Researcher: How does this starting nanobody sit on its target, a Vibrio response regulator?

Target: NKRTIMVVDDNESLRKFTAMLLEKQGFEVIQTEDGQQAISALDTNDIDLILMDIEMPVMDGVETSRRIRVSNKPYASVPIIAHTGDSSPVTLDKIGSSGMSDFIVKPADKNRLFDKIANWI

Nanobody: EVQLVESGGGLVQPGGSLRLSCAASDYTSSIYLMGWYRQAPGKGREFVAAINFDGSTAYADSVKGRFTISRDNSKNTVYLQMNSLRAEDTAVYYCAAVTLRNFSKDYWGQGTQVTVSS

The two are predicted to dock like this:
Amino acid sequence: NKRTIMVVDDNESLRKFTAMLLEKQGFEVIQTEDGQQAISALDTNDIDLILMDIEMPVMDGVETSRRIRVSNKPYASVPIIAHTGDSSPVTLDKIGSSGMSDFIVKPADKNRLFDKIANWI
Amino acid sequence: EVQLVESGGGLVQPGGSLRLSCAASDYTSSIYLMGWYRQAPGKGREFVAAINFDGSTAYADSVKGRFTISRDNSKNTVYLQMNSLRAEDTAVYYCAAVTLRNFSKDYWGQGTQVTVSS
């Protein structure tokens, strides 16, 4: 029973590496580079969890989460884990207020990443 | 600010081996992720292999079992051991890195040519 994770990150190296780790673990992975692409992918794919970078061009992760949560779409309640390099109280407040489910701070080792995902799938 | 220098490319016959190196020149940044991409003429750049700060690795399917990535964190250097080379491995190989100071930016080397031909 394969689950599909969307990895949203504007950094090509991090995005591709993360996707490869998840695929090796048995997940199907959809990769997108910003929040707009992420929403477009949600409209056309069944996605079980989003690993969402916060700082992205075009549309950042906070705005993306807000749009997902206020949508009238079946995916409005999808688990969203923030993948952030900034753990300041201001950023954590934004993560919470935008409706994200959880967060993990960069850099994250493989085991920490998988443990966090397991809590939500 | 971070400069990546690749070396070890060259001409090799099919079945041969090459070892690529990539050294980061900026001692003020810790490297989170280092890896290799390649670009053949007329094609897009494709992922080859990467190694994380925790030692975990990932490889493209086309190179699994033939290529091995490793890193020496004390020198901020990554290596790609390429064995059983094939004509389709011919490409410019680029080193890429992500630093702990800026997770949103990829740093790229200038590339090193690998040519597999008889």
């Amino acid at each position: 029973n394969k689950r599909t994770i969307m990895v949203v990150d504007d950094n090509e190296s991090l995005r591709k590496f993360t996707a490869m780790l998840l695929e090796k673990q048995g997940f199907e992975v959809i990769q997108t580079e910003d929040g707009q692409q992420a929403i477009s992918a949600l409209d056309t794919n069944d996605i079980d969890l989003i690993l969402m970078d916060i700082e992205m061009p075009v549309m950042d992760g906070v705005e993306t989460s807000r749009r997902i949560r206020v949508s009238n779409k079946p995916y409005a309640s999808v688990p969203i884990i923030a993948h952030t390099g900034d753990s300041s109280p201001v950023t954590l407040d934004k993560i919470g207020s935008s409706g994200m489910s959880d967060f993990i701070v960069k850099p994250a080792d493989k085991n920490r990443l998988f443990d966090k995902i397991a809590n939500w799938i | 600010e971070v400069q990546l220098v690749e070396s070890g490319g060259g001409l090799v016959q099919p079945g041969g081996s090459l070892r690529l190196s990539c050294a980061a020149s900026d001692y003020t940044s810790s490297i989170y992720l280092m890896g290799w991409y390649r670009q053949a003429p007329g094609k897009g750049r494709e992922f080859v292999a990467a190694i994380n700060f925790d030692g975990s690795t990932a490889y493209a399917d086309s190179v699994k079992g033939r290529f091995t990535i490793s890193r020496d964190n004390s020198k901020n250097t990554v290596y790609l051991q390429m064995n059983s080379l094939r004509a389709e491995d011919t490409a410019v190989y680029y080193c890429a890195a992500v630093t702990l100071r800026n997770f949103s930016k990829d740093y790229w080397g200038q590339g090193t040519q690998v040519t597999v031909s008889s």

Modeller: Every structure and outcome here is computed, and none comes from an experiment. Numbering runs sequentially along each chain, without an antibody scheme. The binder's L33, F47, A50 and A58 cover the target helix bearing S13, L14, F17 and M20. CDR2 reaches the target's P107–D109 loop, and CDR3 meets target N11. Two binder acids lie near like charges: D54 by target D109, and D106 by target E12.

Researcher: What do N52D and S56N in CDR2 do?

Modeller: The pair ranks better and enters the parent sequence. D52 still rests on target F17, while N56 adds a hydrogen bond to target K110. The binder's T57 backbone also bonds to target K24, although binder F53 leaves the target loop. The new bonds may outweigh that loss.

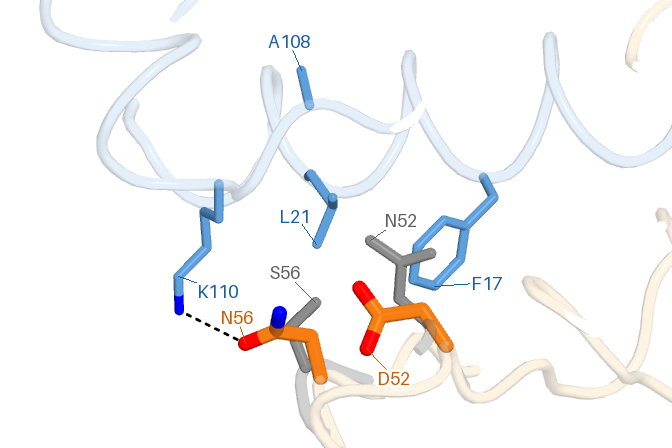
S56N and N52D, with old side chains gray, new ones orange, and target residues including F17 and K110 blue. Throughout, dashed lines are the polar contacts of just the one model drawn; a bond that most other predictions lack is treated as absent in the text.

Researcher: And L33H in CDR1 with D52W?

Modeller: Predicted binding is weaker. H33 keeps target L14 but loses S13 and F17. The bulky W52 reaches target A108 and D109, yet both recently gained hydrogen bonds disappear.

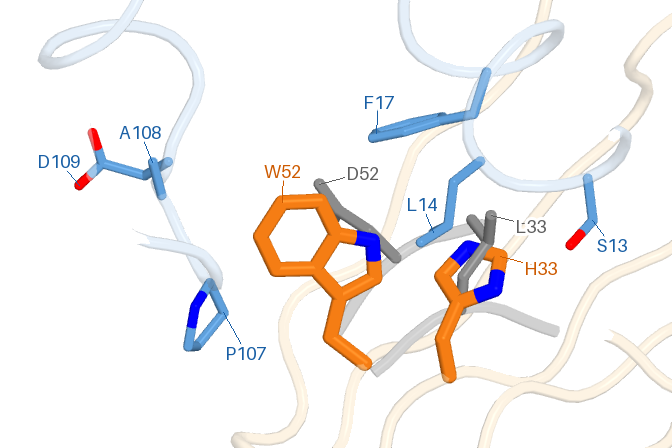
L33H and D52W near target L14, F17 and D109.

Researcher: What about D54F with D106N in CDR3?

Modeller: The calculation favors them, and both carry forward. Where D54 only grazed target D109, F54 lies against P107, A108 and D109. N106 keeps a hydrogen bond to target S13 without placing a negative charge beside E12. Added packing and reduced repulsion are both plausible causes.

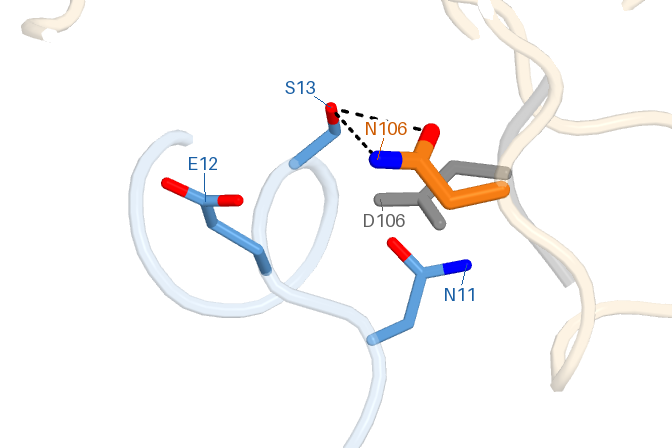
D106N beside target N11, E12 and S13.

Researcher: How do Y32W in CDR1 and N106G fare?

Modeller: They rank far worse. W32 adds target K106 to tyrosine's contacts with L14 and P107, but glycine has no side chain to bond with target S13.

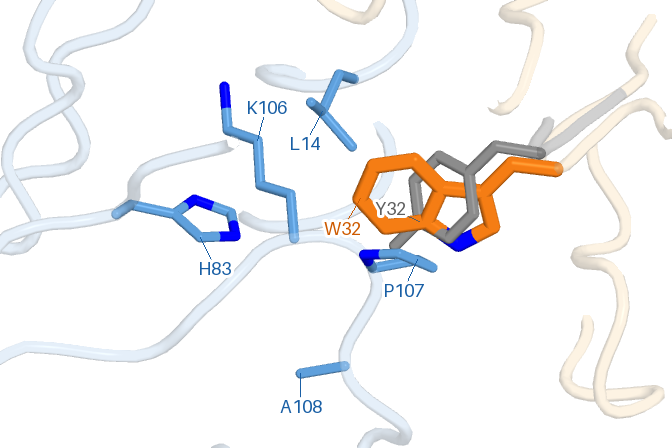
Y32W near target L14, K106 and P107.

Researcher: Suppose CDR2 takes A50D, F54W, T57I and Y59H.

Modeller: That is a far poorer predicted binder, with no reliable placement on the target. A50 had rested on target F17, where a charge may be unwelcome, but any of the edits could be responsible.

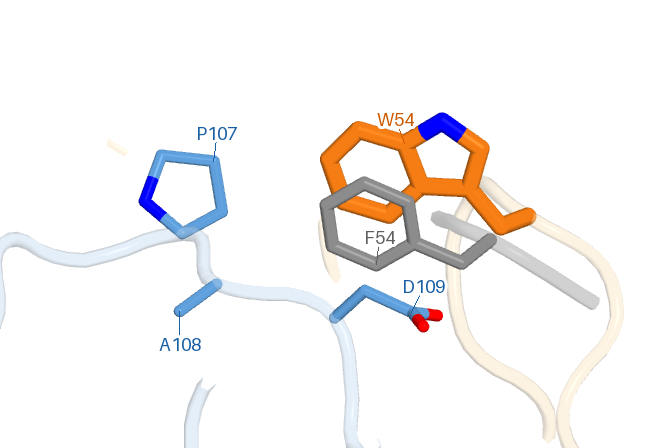
F54W laid onto the earlier pose, by target P107, A108 and D109.

Researcher: What comes of L33F with V98I in CDR3?

Modeller: Predicted binding is much weaker. F33 loses target L14, which the larger I98 now touches. Binder F103 also loses that leucine, and binder N56 loses the bond it makes to target D109 in the parent sequence. Extra bulk may disturb the fit.

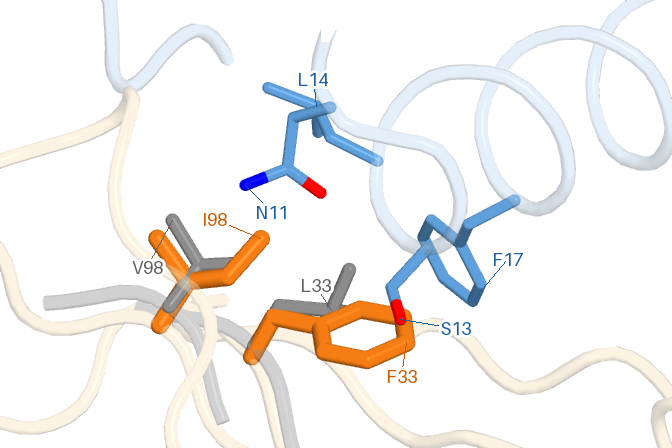
L33F and V98I near target S13, L14 and F17.

Researcher: And I51V with N56R?

Modeller: This trial ranks worse. Binder position 51 hardly meets the target either way. R56 trades the bond to target D109 for one to the A108 backbone and reaches L21, while binder F54 slips off target A108.

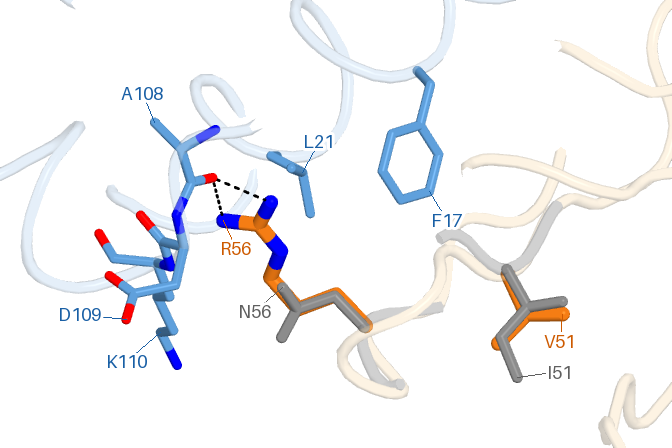
N56R and I51V near target L21, A108 and D109.

Researcher: What of D52G and N106Y?

Modeller: They are strongly disfavored by the calculation, and no dependable pose emerges. The edits remove a side chain lying on target F17 and replace the small amide bonded to target S13 with a large ring. Either could matter.

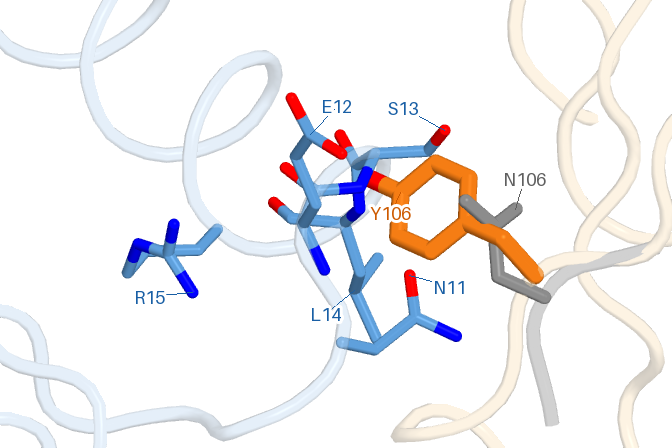
N106Y laid onto the earlier pose, by target N11, E12 and S13.

Researcher: How about L33F with F103L in CDR3?

Modeller: This is expected to be a much weaker binder. F33 loses target F17 this time, and the smaller L103 keeps target L14 and K106 but no longer reaches G85.

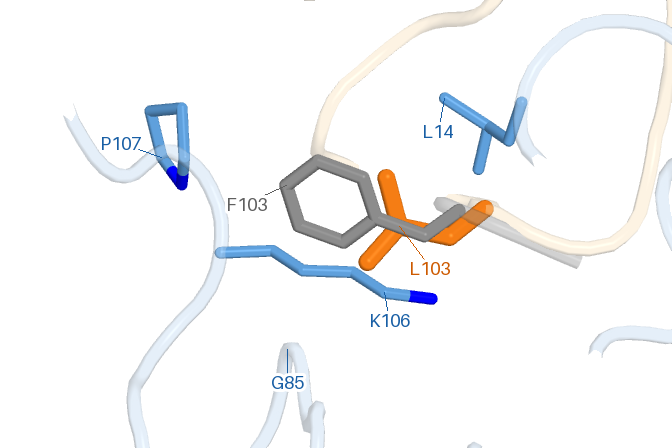
F103L among target L14, G85 and K106.

Researcher: What happens with N56Y, L100I, S104Q and N106D?

Modeller: The set ranks worse. Y56 and D106 preserve the bonds to target D109 and S13, and Q104 gains one to the backbone of target E55. However, I100 largely withdraws from target P107, and the restored acid may also carry a cost.

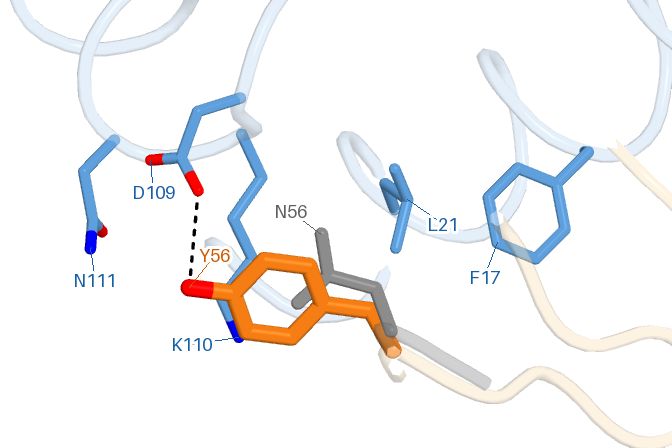
N56Y beside target D109 and K110.

Researcher: And Y32H, F54W, F103I and N106Y together?

Modeller: Predicted binding is far weaker, and the pose is too uncertain to read. Three rings that lay against the target change at once, along with the amide bonded to target S13, so no single cause stands out.

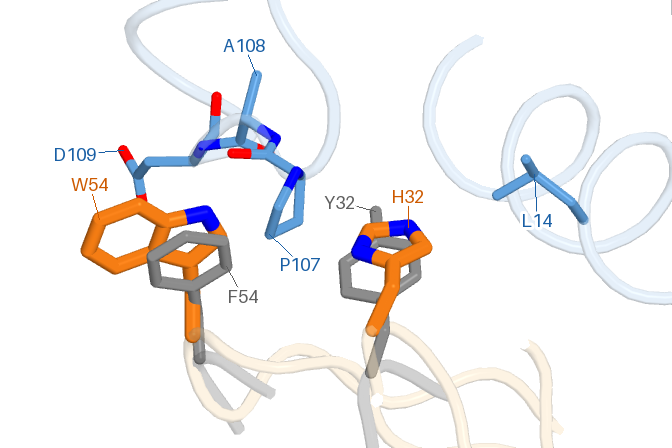
F54W and Y32H laid onto the earlier pose, near target L14, P107 and D109.

Researcher: What do A50Y, Y59I, F103W and K105S give?

Modeller: A poorer predicted binder. Y50 adds a hydrogen bond to target S13, W103 adds contact with target P107, and I59 stays peripheral. S105 loses lysine's backbone bond to target N11, but the contacts do not clearly explain the decline.

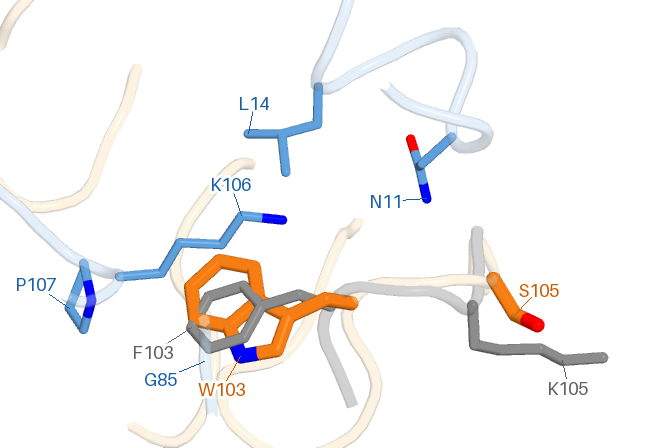
F103W and K105S near target N11, L14 and P107.

Researcher: Consider N56I, S104R, K105Q and N106A.

Modeller: They rank far worse, leaving no trustworthy pose. Isoleucine and alanine cannot make the asparagines' side-chain hydrogen bonds to target D109 and S13, which may contribute.

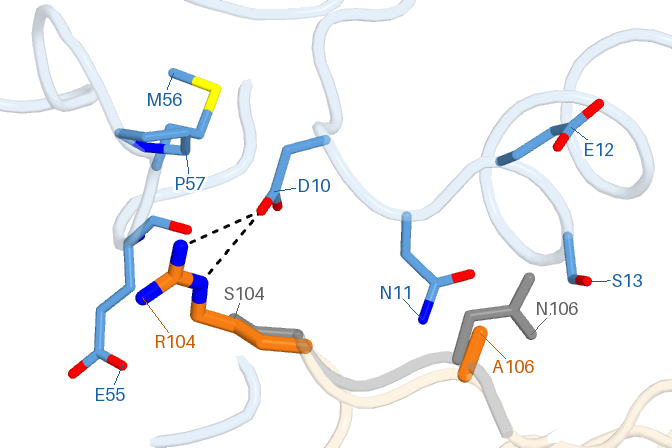
S104R and N106A near target N11, S13 and E55.

Researcher: What about L100N and S104Y?

Modeller: The calculation strongly disfavors them. N100 scarcely reaches target P107. Unlike serine, Y104 settles against target L14, G85 and K106, while binder F103 loses target L14 and its backbone bond to N11. The new ring seems to compete with its neighbour.

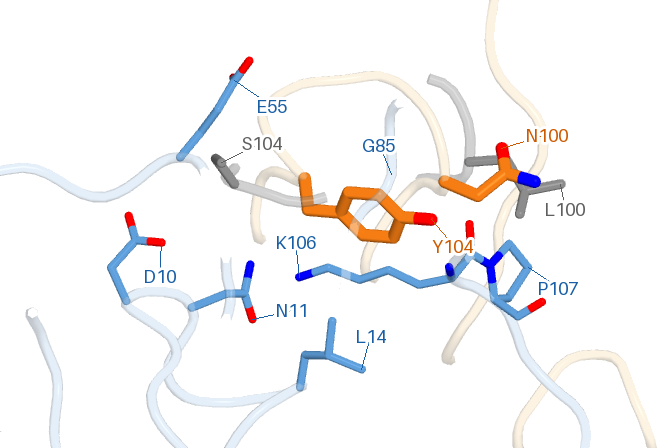
S104Y and L100N near target L14, G85, K106 and P107.

Researcher: And Y32F, N56R, T57V and N106K?

Modeller: A much weaker binder is expected, and its placement is unresolved. Both hydrogen-bonding asparagines become long, positive residues, and the ring on target L14 and P107 loses its hydroxyl. Their effects cannot be separated.

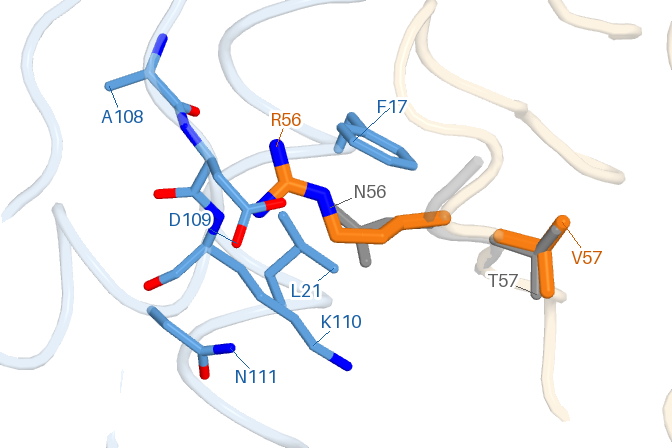
N56R and T57V laid onto the earlier pose, near target L21, D109 and K110.

Researcher: How do Y59H and V98P compare?

Modeller: They rank far worse than the parent sequence. Neither position makes much contact before or after, yet binder F54 loses target P107 and A108. Proline might distort the base of CDR3 and shift the binder.

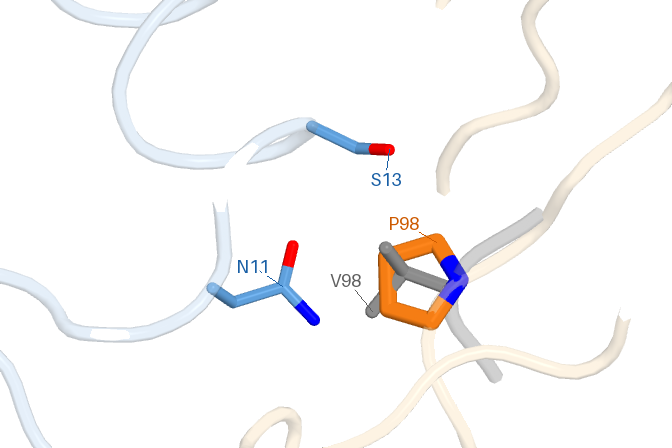
V98P near target N11 and S13.

Researcher: What about F53I, L100I, R101D and N102G?

Modeller: Predicted binding is stronger, and all four are kept. I100 lies against target K106 instead of P107, and G102 now skims target E55, G85 and D86. Binder positions 53 and 101 have no stable contact either way. Binder L33 and F103 both lose target L14, and F103 its bond to target N11, so the contacts leave this gain unexplained.

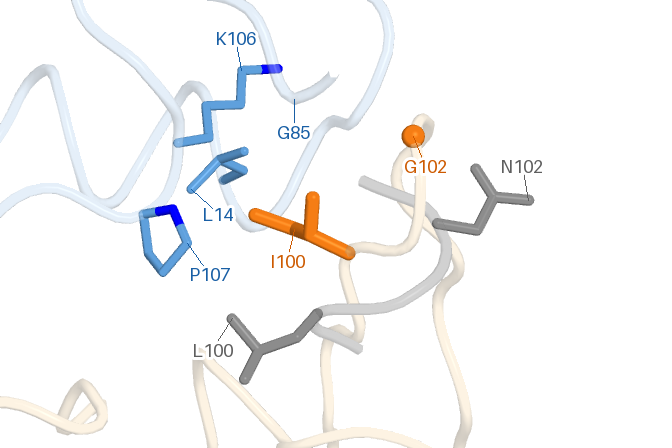
L100I and N102G near target G85, K106 and P107.

Researcher: Which design is best overall?

Modeller: That one, carrying N52D, F53I, D54F, S56N, L100I, R101D, N102G and D106N. It ranks far better than the start, with a confidently predicted interface.

Final sequence: EVQLVESGGGLVQPGGSLRLSCAASDYTSSIYLMGWYRQAPGKGREFVAAIDIFGNTAYADSVKGRFTISRDNSKNTVYLQMNSLRAEDTAVYYCAAVTIDGFSKNYWGQGTQVTVSS

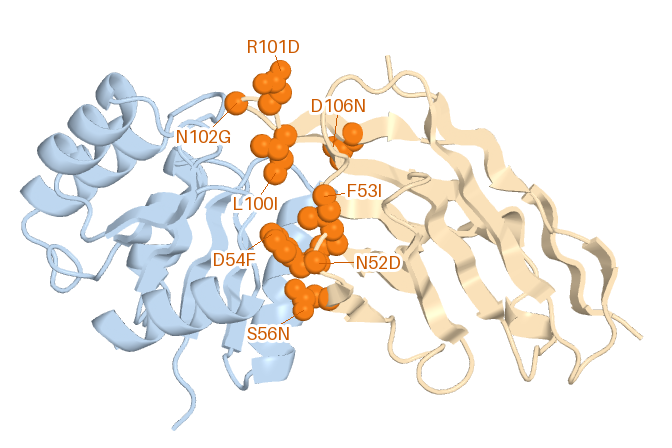
The final complex, with the target pale blue, the binder pale orange and side chains changed from the start as orange spheres.

Researcher: So what does this target want from a binder?

Modeller: Edits always came in groups, so preferences at single positions are inferences. The predictions favor modestly sized side chains around target F17 and its helix: binder L33, A50, D52 and A58. Beside them, binder F47 covers target M20, Y37 bonds to target S13, and the T57 backbone bonds to target K24.

Along the target's K106–D109 loop, they favor aromatic or aliphatic packing from binder Y32, F54 and I100. Neutral amides appear to suit binder position 56, against target K110, and position 106, which bonds to target N11 in the final design.

The predictions lean against acids facing target E12 or D109, rings at binder position 33, proline at 98, and replacing binder Y32 or F103. Larger side chains often add contacts here while the design as a whole ranks worse.